Fitting an antibody to a DUF2188 domain

The site on this DUF2188 domain-containing protein from Mycobacteriaceae posed a problem of mixed chemistry. Its strands and loops placed hydrocarbon side chains among acids, bases and exposed backbone. A binder had to cover the greasy parts while replacing the water it stripped from the polar ones.

The target sequence was: MTTKWDVVVIEPTDPGITKPSDEELQATTIDGADEADARQIYADRLRATENRPHTAVQLRCEGRIIEHWPPR

The starting antibody Fv was: VH: QVQLQESGPGLVKPSETLSLTCTVSGGSISNRYWSWIRQPPGKGLEWIGYIESSGSSNYNPSLKSRVTISVDTSKKQFSLKLSSVTAADTAVYYCARLKILYWGIAAGIWGQGTMVTVSS VL: QSALTQPASVSGSPGQSITISCTGTSSDIGGSYPVSWYQQHPGKAPKFMIYDDSDRPSGVSNRFSGSKSGNTASLTISGLQAEDEADYYCSSYTDSNHLAFGGGTKLTVL

In silico complex, binder last:
């Protein structure tokens, strides 16, 4: 059996929301075919979020967060 | 406004499987995290686990061998099965929608809770 | 993961301020993972009071405030009222993707 790798994009459900305390975030999971593919997806999404507020990207292995942007 | 309602049998015999359903109304089920949390009488809250709308799940290690959480997006429902129950599993069971944060989660929306008693 | 430590009980008089502590480790609170707080009256579901250390959901009074320093998070209730008498739970996300809860604190208003 192969190890599951995926990428999660966390972003606002309503792109017009500006109030921090009421903002709803959603999570979209993108499966990688393997680790290398997932790391490429992560890198691509990292670049795509460079200019988007209220967005985070996670690289996961078997559900554990391996990388997170923004950094802690 | 999102609402959550627990349903299922309030009495389960030892060694059998506890089975609960949470029905979601007033919101989308997609791209969310759905959780079960329980509270034995007179005791604190214990996180059981959550499921992502995509079907990926994460369970409390102390319970993971006995727990299955499932989601049915077409019915706007998610469920808990807890196998091989004992008296220690007697608790109020809450379903919850998790609030997604940049660095984690929190239990944002709670159901009313349903009491499940494990007894002969 | 590790349980979060709360005092078993605290008490205060109407109008006073009280603080409830919640202590964890570097795997949760100390690792900059978000803390949330819940209020529970007897027989009721927990109510979402504070998330992301200090943010209040819509409808929660500004008498409730949260803070965090090192391994310890705090919930402060100012202008204490009789209806604040309840159990209070802290919670933190962890580095193993768990949602950890504290043992709860019973607040008595005298």
């Amino acid at each position: 059996m192969t190890t599951k790798w995926d990428v999660v994009v966390i972003e606002p459900t309503d792109p017009g929301i500006t109030k921090p305390s009421d903002e709803e975030l959603q999570a979209t999971t993108i499966d990688g075919a393997d680790e290398a593919d997932a790391r490429q997806i992560y890198a691509d999404r990292l670049r795509a979020t460079e200019n988007r507020p209220h967005t985070a990207v996670q690289l996961r292995c078997e559900g554990r967060i391996i990388e997170h942007w923004p950094p802690r | 406004q999102v609402q959550l309602q627990e349903s299922g049998p309030g009495l389960v015999k030892p060694s059998e499987t506890l089975s609960l359903t949470c029905t979601v109304s007033g919101g989308s089920i997609s791209n969310r995290y759905w959780s079960w949390i329980r509270q034995p009488p007179g005791k604190g809250l214990e996180w059981i686990g959550y499921i992502e709308s995509s079907g990926s799940s994460n369970y409390n290690p102390s319970l993971k061998s006995r727990v299955t959480i499932s989601v049915d997006t077409s019915k706007k429902q998610f469920s808990l099965k807890l196998s091989s129950v004992t008296a220690a599993d007697t608790a109020v069971y809450y379903c919850a929608r998790l609030k997604i944060l940049y660095w984690g989660i929190a239990a944002g929306i709670w159901g009313q809770g349903t009491m499940v008693t494990v007894s002969s | 993961q590790s349980a979060l430590t709360q005092p078993a009980s605290v008490s205060g008089s109407p109008g006073q301020s009280i603080t409830i502590s919640c202590t964890g480790t570097s795997s949760d609170i100390g690792g900059s993972y978000p803390v949330s707080w819940y209020q529970q009256h007897p027989g009721k579901a927990p109510k979402f009071m504070i998330y992301d250390d200090s943010d209040r959901p819509s409808g929660v009074s500004n008498r409730f405030s949260g803070s965090k320093s090192g391994n310890t998070a705090s919930l402060t209730i100012s202008g204490l009222q009789a209806e604040d008498e309840a159990d209070y739970y802290c919670s933190s996300y962890t580095d193993s993707n768990h949602l950890a809860f504290g043992g709860g604190t019973k607040l008595t208003v005298l």

All structures and mutational effects here came from a model's predictions, and none was measured. Residues are numbered sequentially along each chain, without an antibody numbering scheme. Binder residues carry VH or VL, and all others belong to the target.

In the starting complex, VH CDR-H1 lay along Leu25 to Ala27, while CDR-H3 reached from Ile10 across to Arg72. VH Glu52 and VH Arg97 formed salt bridges with Arg60 and Glu24. Each mutant was compared with the parent sequence, meaning the best design up to that point.

The first mutant combined VH I100H with VL Y33G, and its predicted affinity fell. VH Ile100, in CDR-H3, had rested against Ile10, Leu25, Gln26 and Ala27, whereas VL Tyr33, in CDR-L1, had only grazed Arg72. The model could not place the mutant reliably. A polar imidazole plausibly suited that largely hydrophobic patch poorly, although the pair did not isolate the cause.

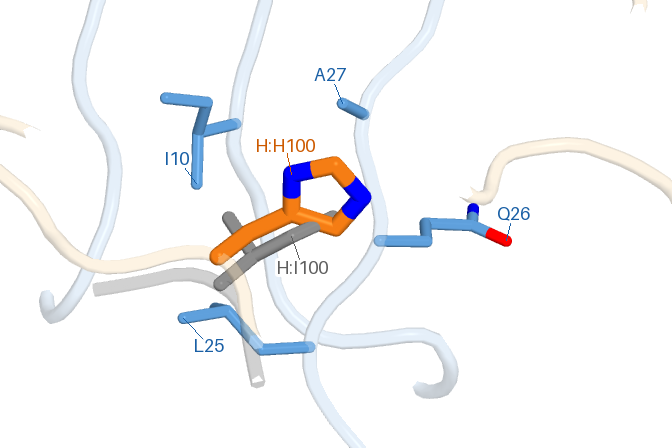
VH I100H beside Ile10, Leu25, Gln26 and Ala27, with the old side chain gray, the new one orange and target residues blue. Only one of the repeated predictions is pictured each time, with dashes for its possible hydrogen bonds; some don't hold up in repeat predictions, and the text doesn't count them.

VH Y33E together with VL S58N was expected to be a weaker binder. VH Tyr33, in CDR-H1, had covered Ala27, and VL Ser58, in CDR-L2, had hydrogen-bonded to Asp22. The new arrangement was too uncertain to read. A carboxylate would be a poor cover for alanine's methyl group, but either mutation could have contributed.

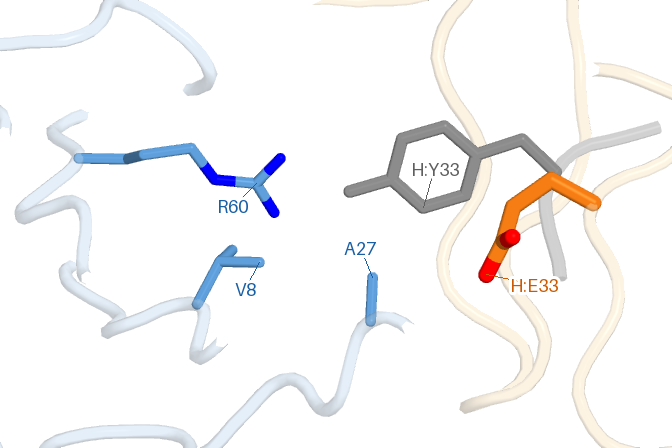
VH Y33E with Val8, Ala27 and Arg60.

VL Y33A alone left predicted affinity about where it was. The ring's faint contact with Arg72 disappeared, and VH Trp103 lost touch with Pro70. This tyrosine seemed dispensable, which made the VH histidine the likelier cause of the first mutant's decline.

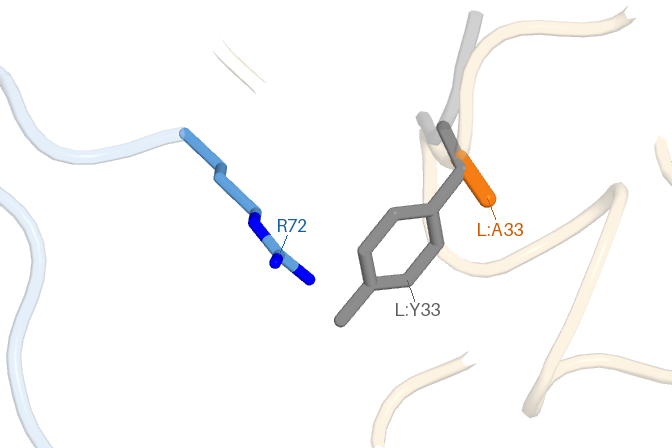
VL Y33A with Arg72.

With VH Y33F, the antibody was less likely to bind, by the model. Phenylalanine lay against Ala27 just as tyrosine had, so the contacts did not explain the loss. Since only the hydroxyl had been removed, that group apparently mattered, perhaps to the polar surroundings of the ring or to the shape of the loop.

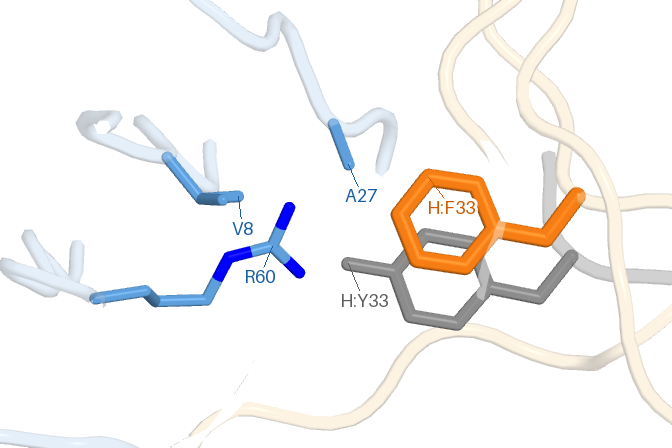
VH Y33F with Val8, Ala27 and Arg60.

Pairing VH Y33L with VL S58N lowered predicted affinity. The leucine did not hold Ala27, and the asparagine did not keep the bond to Asp22. Nearby, VH Asn31 and VH Arg32 lost their hydrogen bonds to the backbone of Ala27 and Leu25, although VL Tyr33 gained one to Arg72. The tyrosine at VH 33 may have braced CDR-H1 against the strand, but the VL mutation was never tested alone.

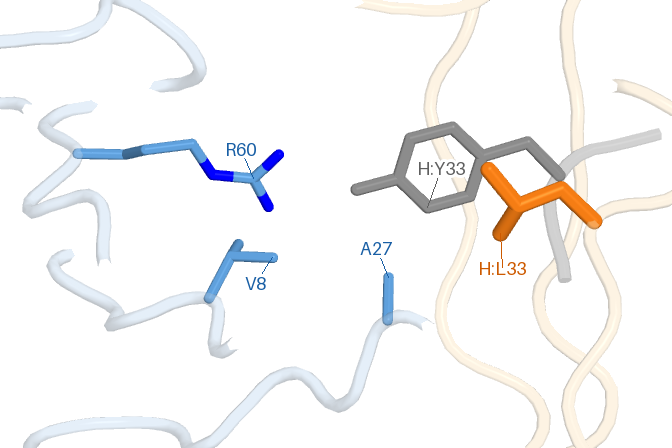
VH Y33L with Val8, Ala27 and Arg60.

VH N31K, in CDR-H1, was expected to be a stronger binder, and it became the parent sequence. Lysine gave up asparagine's hydrogen bond to Gln26 but still lay along Gln26 and Ala27 and kept the backbone-to-backbone bond with Ala27. No new contact accounted for the gain. Its positive charge may have suited a stretch of target carrying Asp22, Glu23 and Glu24, though no new salt bridge appeared.

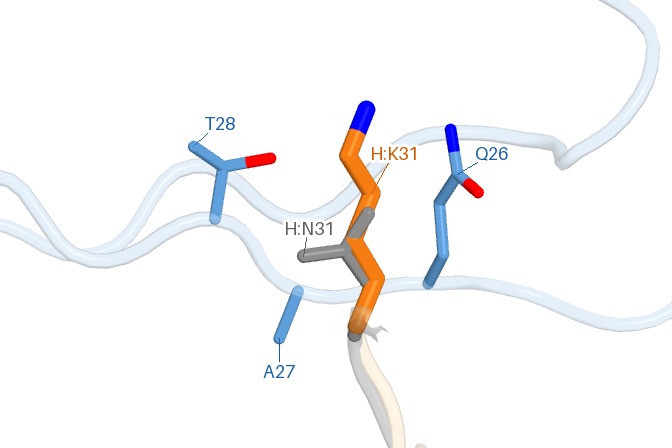
VH N31K with Gln26, Ala27 and Thr28.

VH S54T, in CDR-H2, made little difference to predicted affinity and was not retained. Serine had brushed Thr29, and threonine, despite its extra methyl, found no lasting partner. Elsewhere, a hydrogen bond from the VL Gly31 backbone to Arg72 vanished. Neither interaction seemed to carry much weight.

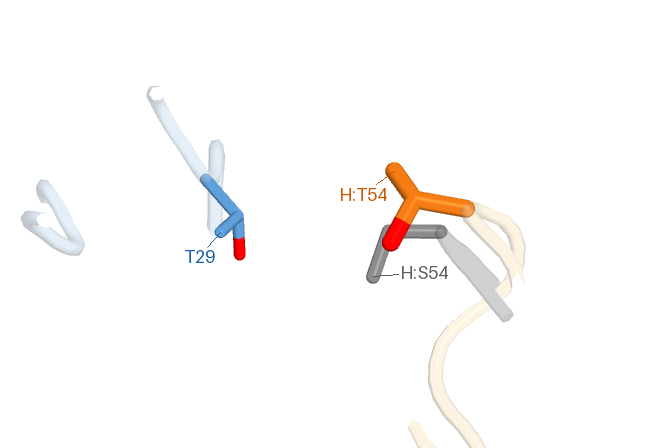
VH S54T with Thr29.

The next mutant carried VH Y33G and VH I109V, and the model judged it less likely to bind. Glycine left Ala27 uncovered, while VH 109, in CDR-H3, had no stable hold on the target with either side chain. VH Lys31 lost its backbone bond to Ala27, and VH Tyr102 lost a hydrogen bond to His54. New contacts from VH Tyr102 to Ile10 and VL Asn97 to Gly63 did not compensate. The missing ring was the likelier cause, again consistent with a bracing role.

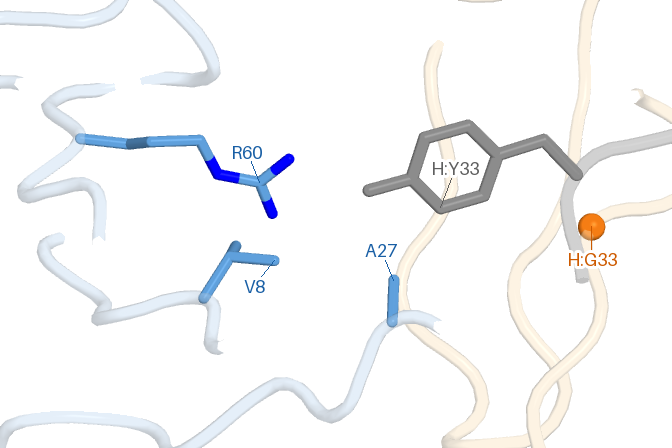
VH Y33G with Val8, Ala27 and Arg60.

With VH Y102I, in CDR-H3, predicted affinity rose, and the mutation joined VH N31K in the parent sequence. Tyrosine had sat against Leu25, His54 and Thr55, hydrogen-bonding to both the side chain and backbone of His54. Isoleucine surrendered those bonds, kept the packing and the backbone bond to His68, and also engaged Ala56 and Pro70. VL Asn97 meanwhile settled against Ile65. A compact, branched hydrocarbon apparently fitted well enough to outweigh the hydrogen bonds, whose value is often small when water could supply them instead.

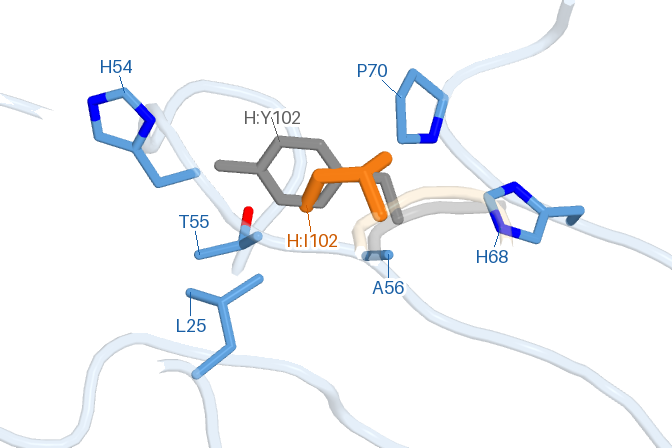
VH Y102I with Leu25, His54, Thr55, Ala56, His68 and Pro70.

For VL N97H, in CDR-L3, the model expected much the same binding, so asparagine stayed. It had hydrogen-bonded to the Gly63 backbone and leaned on Ile65, whereas histidine lay against Arg64 and Ile65. The exchange of a polar bond for broader contact seemed roughly even.

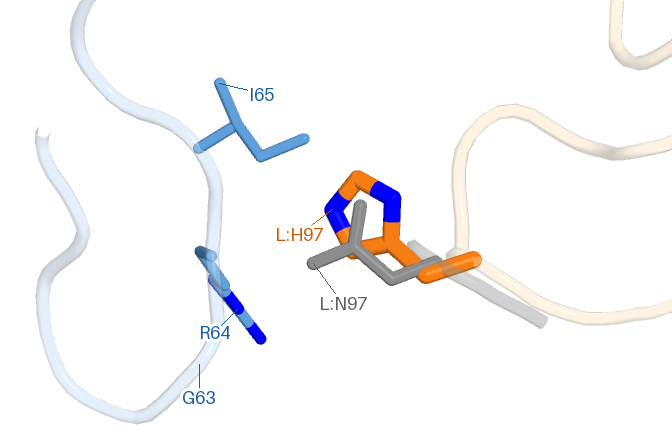
VL N97H with Gly63, Arg64 and Ile65.

VL Y93F, also in CDR-L3, scarcely moved predicted affinity and was set aside. Tyrosine had only skimmed Ile65, and phenylalanine made no persistent contact. The same hydroxyl deletion that had been costly at VH 33 was tolerated at this marginal position.

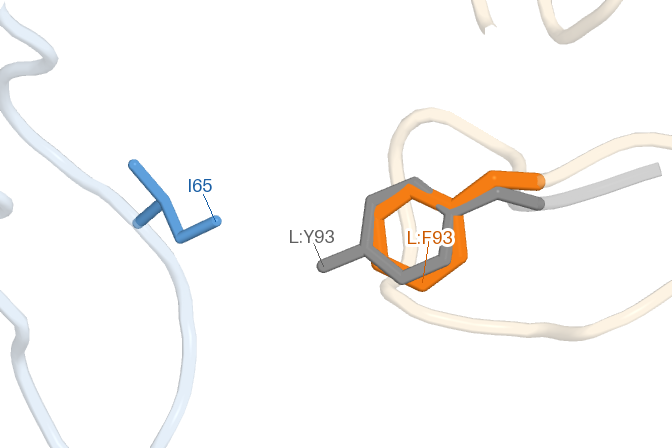
VL Y93F with Ile65.

VH R32K combined with VH I102F was expected to be a much weaker binder. In this parent, VH Arg32 had made only glancing contacts with Thr13 and Glu24 to Gln26. Lysine formed a salt bridge with Glu24 and a hydrogen bond to the Leu25 backbone, while phenylalanine lost Leu25 but kept isoleucine's other partners. The ring may have fitted less snugly, yet the contacts hardly explained so large a drop, and neither mutation was isolated. A new salt bridge was no guarantee of improvement.

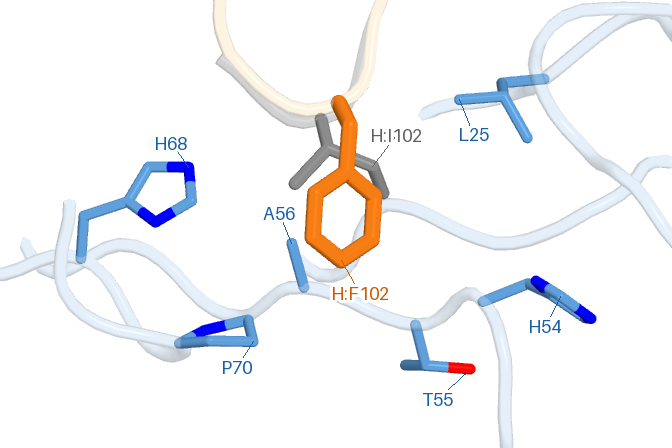
VH I102F with Leu25, His54, Thr55, Ala56, His68 and Pro70.

Predicted affinity fell sharply when VH I100W was paired with VH L101R. Isoleucine had fitted against Ile10 and Leu25 to Ala27, and the neighboring leucine had lightly touched Ile10 and Leu25. No dependable complex emerged for the mutant. A bulky indole could have crowded the patch, and arginine would have brought charge beside hydrocarbon, so either or both may have been responsible.

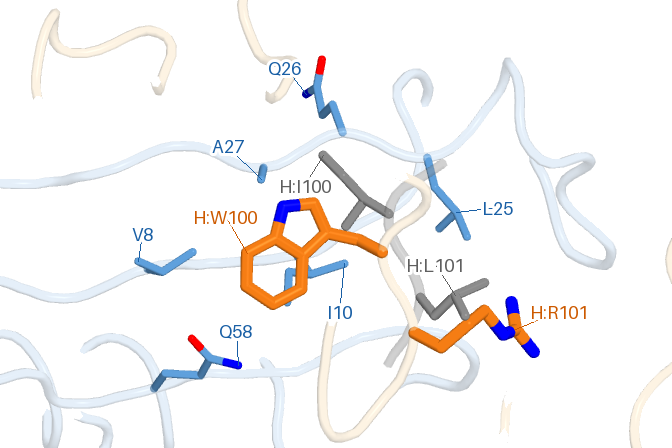
VH I100W and VH L101R with Val8, Ile10, Leu25, Gln26, Ala27 and Gln58.

VH I100T on its own was less likely to bind, by the model. Threonine still met Ile10 and Leu25 but no longer reached Gln26 or Ala27. It shares isoleucine's branching while being smaller and more polar, which suggested that this position needed the full hydrocarbon side chain.

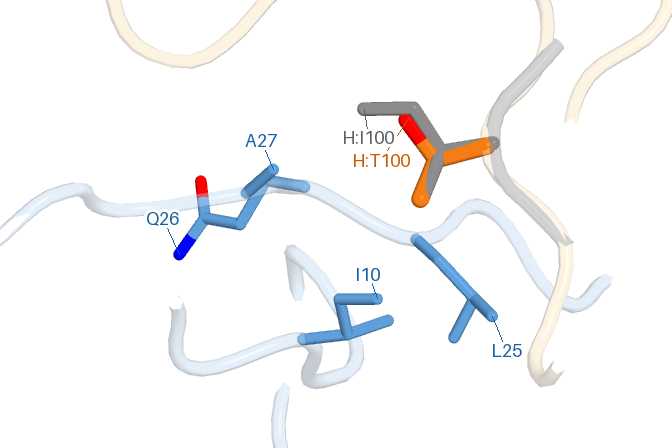
VH I100T with Ile10, Leu25, Gln26 and Ala27.

VH I100D with VL Y51W brought a large fall in predicted affinity, and the model could not settle on how the proteins met. Aspartate put a charge where isoleucine had covered Ile10 and Leu25, probably at a steep cost in lost hydration. The framework residue VL Tyr51 had been in only slight contact with Ser21, although a share of the damage from the larger tryptophan could not be excluded.

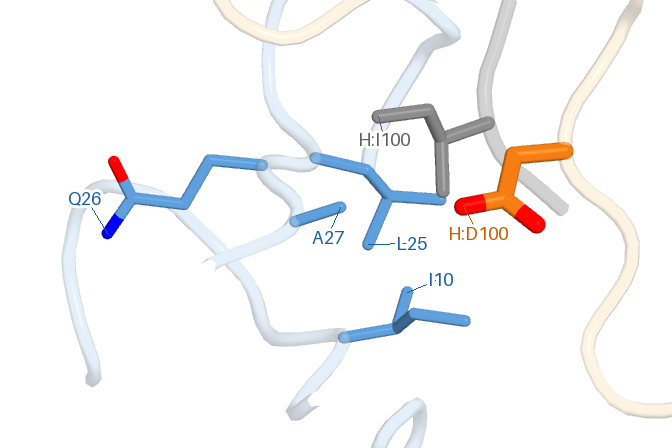
VH I100D with Ile10, Leu25, Gln26 and Ala27.

VH W103Y with VH I105L, both in CDR-H3, was expected to be a stronger binder, and both mutations were kept. Tryptophan had spread over His68, Pro70, Pro71 and Arg72. Tyrosine stayed against His68 and Arg72 and hydrogen-bonded to the Pro71 backbone. VH 105 had no sustained target contact before or after. The gain came despite the loss of VH Glu52's bond to Thr29 and VH Ile102's contact with Pro70. Tyrosine may have served the exposed backbone better, but leucine could also have helped by shaping the loop.

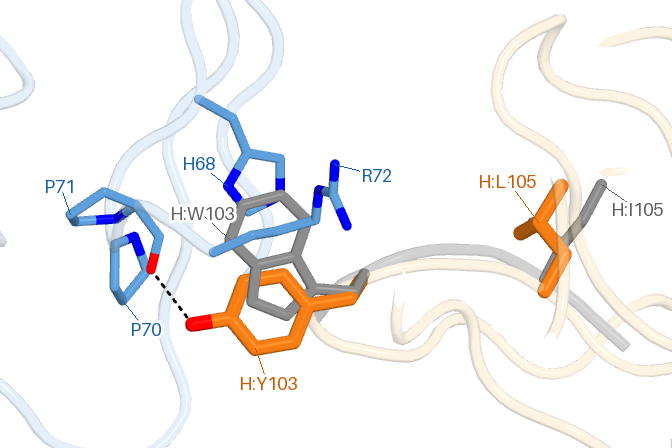
VH W103Y and VH I105L with His68, Pro70, Pro71 and Arg72.

That mutant was the best overall. It carried VH N31K, Y102I, W103Y and I105L with an unchanged VL, had a confidently modelled interface, and was predicted to bind far more strongly than the starting antibody.

Its sequence was: VH: QVQLQESGPGLVKPSETLSLTCTVSGGSISKRYWSWIRQPPGKGLEWIGYIESSGSSNYNPSLKSRVTISVDTSKKQFSLKLSSVTAADTAVYYCARLKILIYGLAAGIWGQGTMVTVSS VL: QSALTQPASVSGSPGQSITISCTGTSSDIGGSYPVSWYQQHPGKAPKFMIYDDSDRPSGVSNRFSGSKSGNTASLTISGLQAEDEADYYCSSYTDSNHLAFGGGTKLTVL

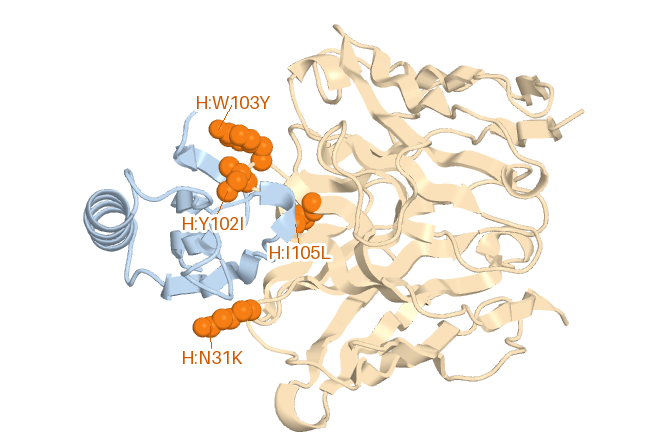
The final complex, with the target pale blue, the binder pale orange and side chains that differ from the start as orange spheres.

For this target, the predictions favored an interface carried by VH CDR-H3 and CDR-H1. They preferred isoleucine at VH 100, covering Ile10 and Leu25 to Ala27, and another at VH 102, against Leu25 and His54 to Ala56. At VH 103 they favored tyrosine beside His68 and Arg72, bonded to the Pro71 backbone, although it was only tested alongside VH Leu105. In CDR-H1 they favored lysine at VH 31 and an intact tyrosine at VH 33, with the loop hydrogen-bonded to the target strand. The salt bridges from VH Glu52 to Arg60 and VH Arg97 to Glu24 persisted but were never tested by mutation.

VH 54 and VL 33, 93 and 97 tolerated the substitutions tried, without predicted gain. The changes to avoid, by the model, were polar, charged or bulky replacements at VH 100, any of the tested departures from tyrosine at VH 33, and the combination of VH Lys32 with VH Phe102.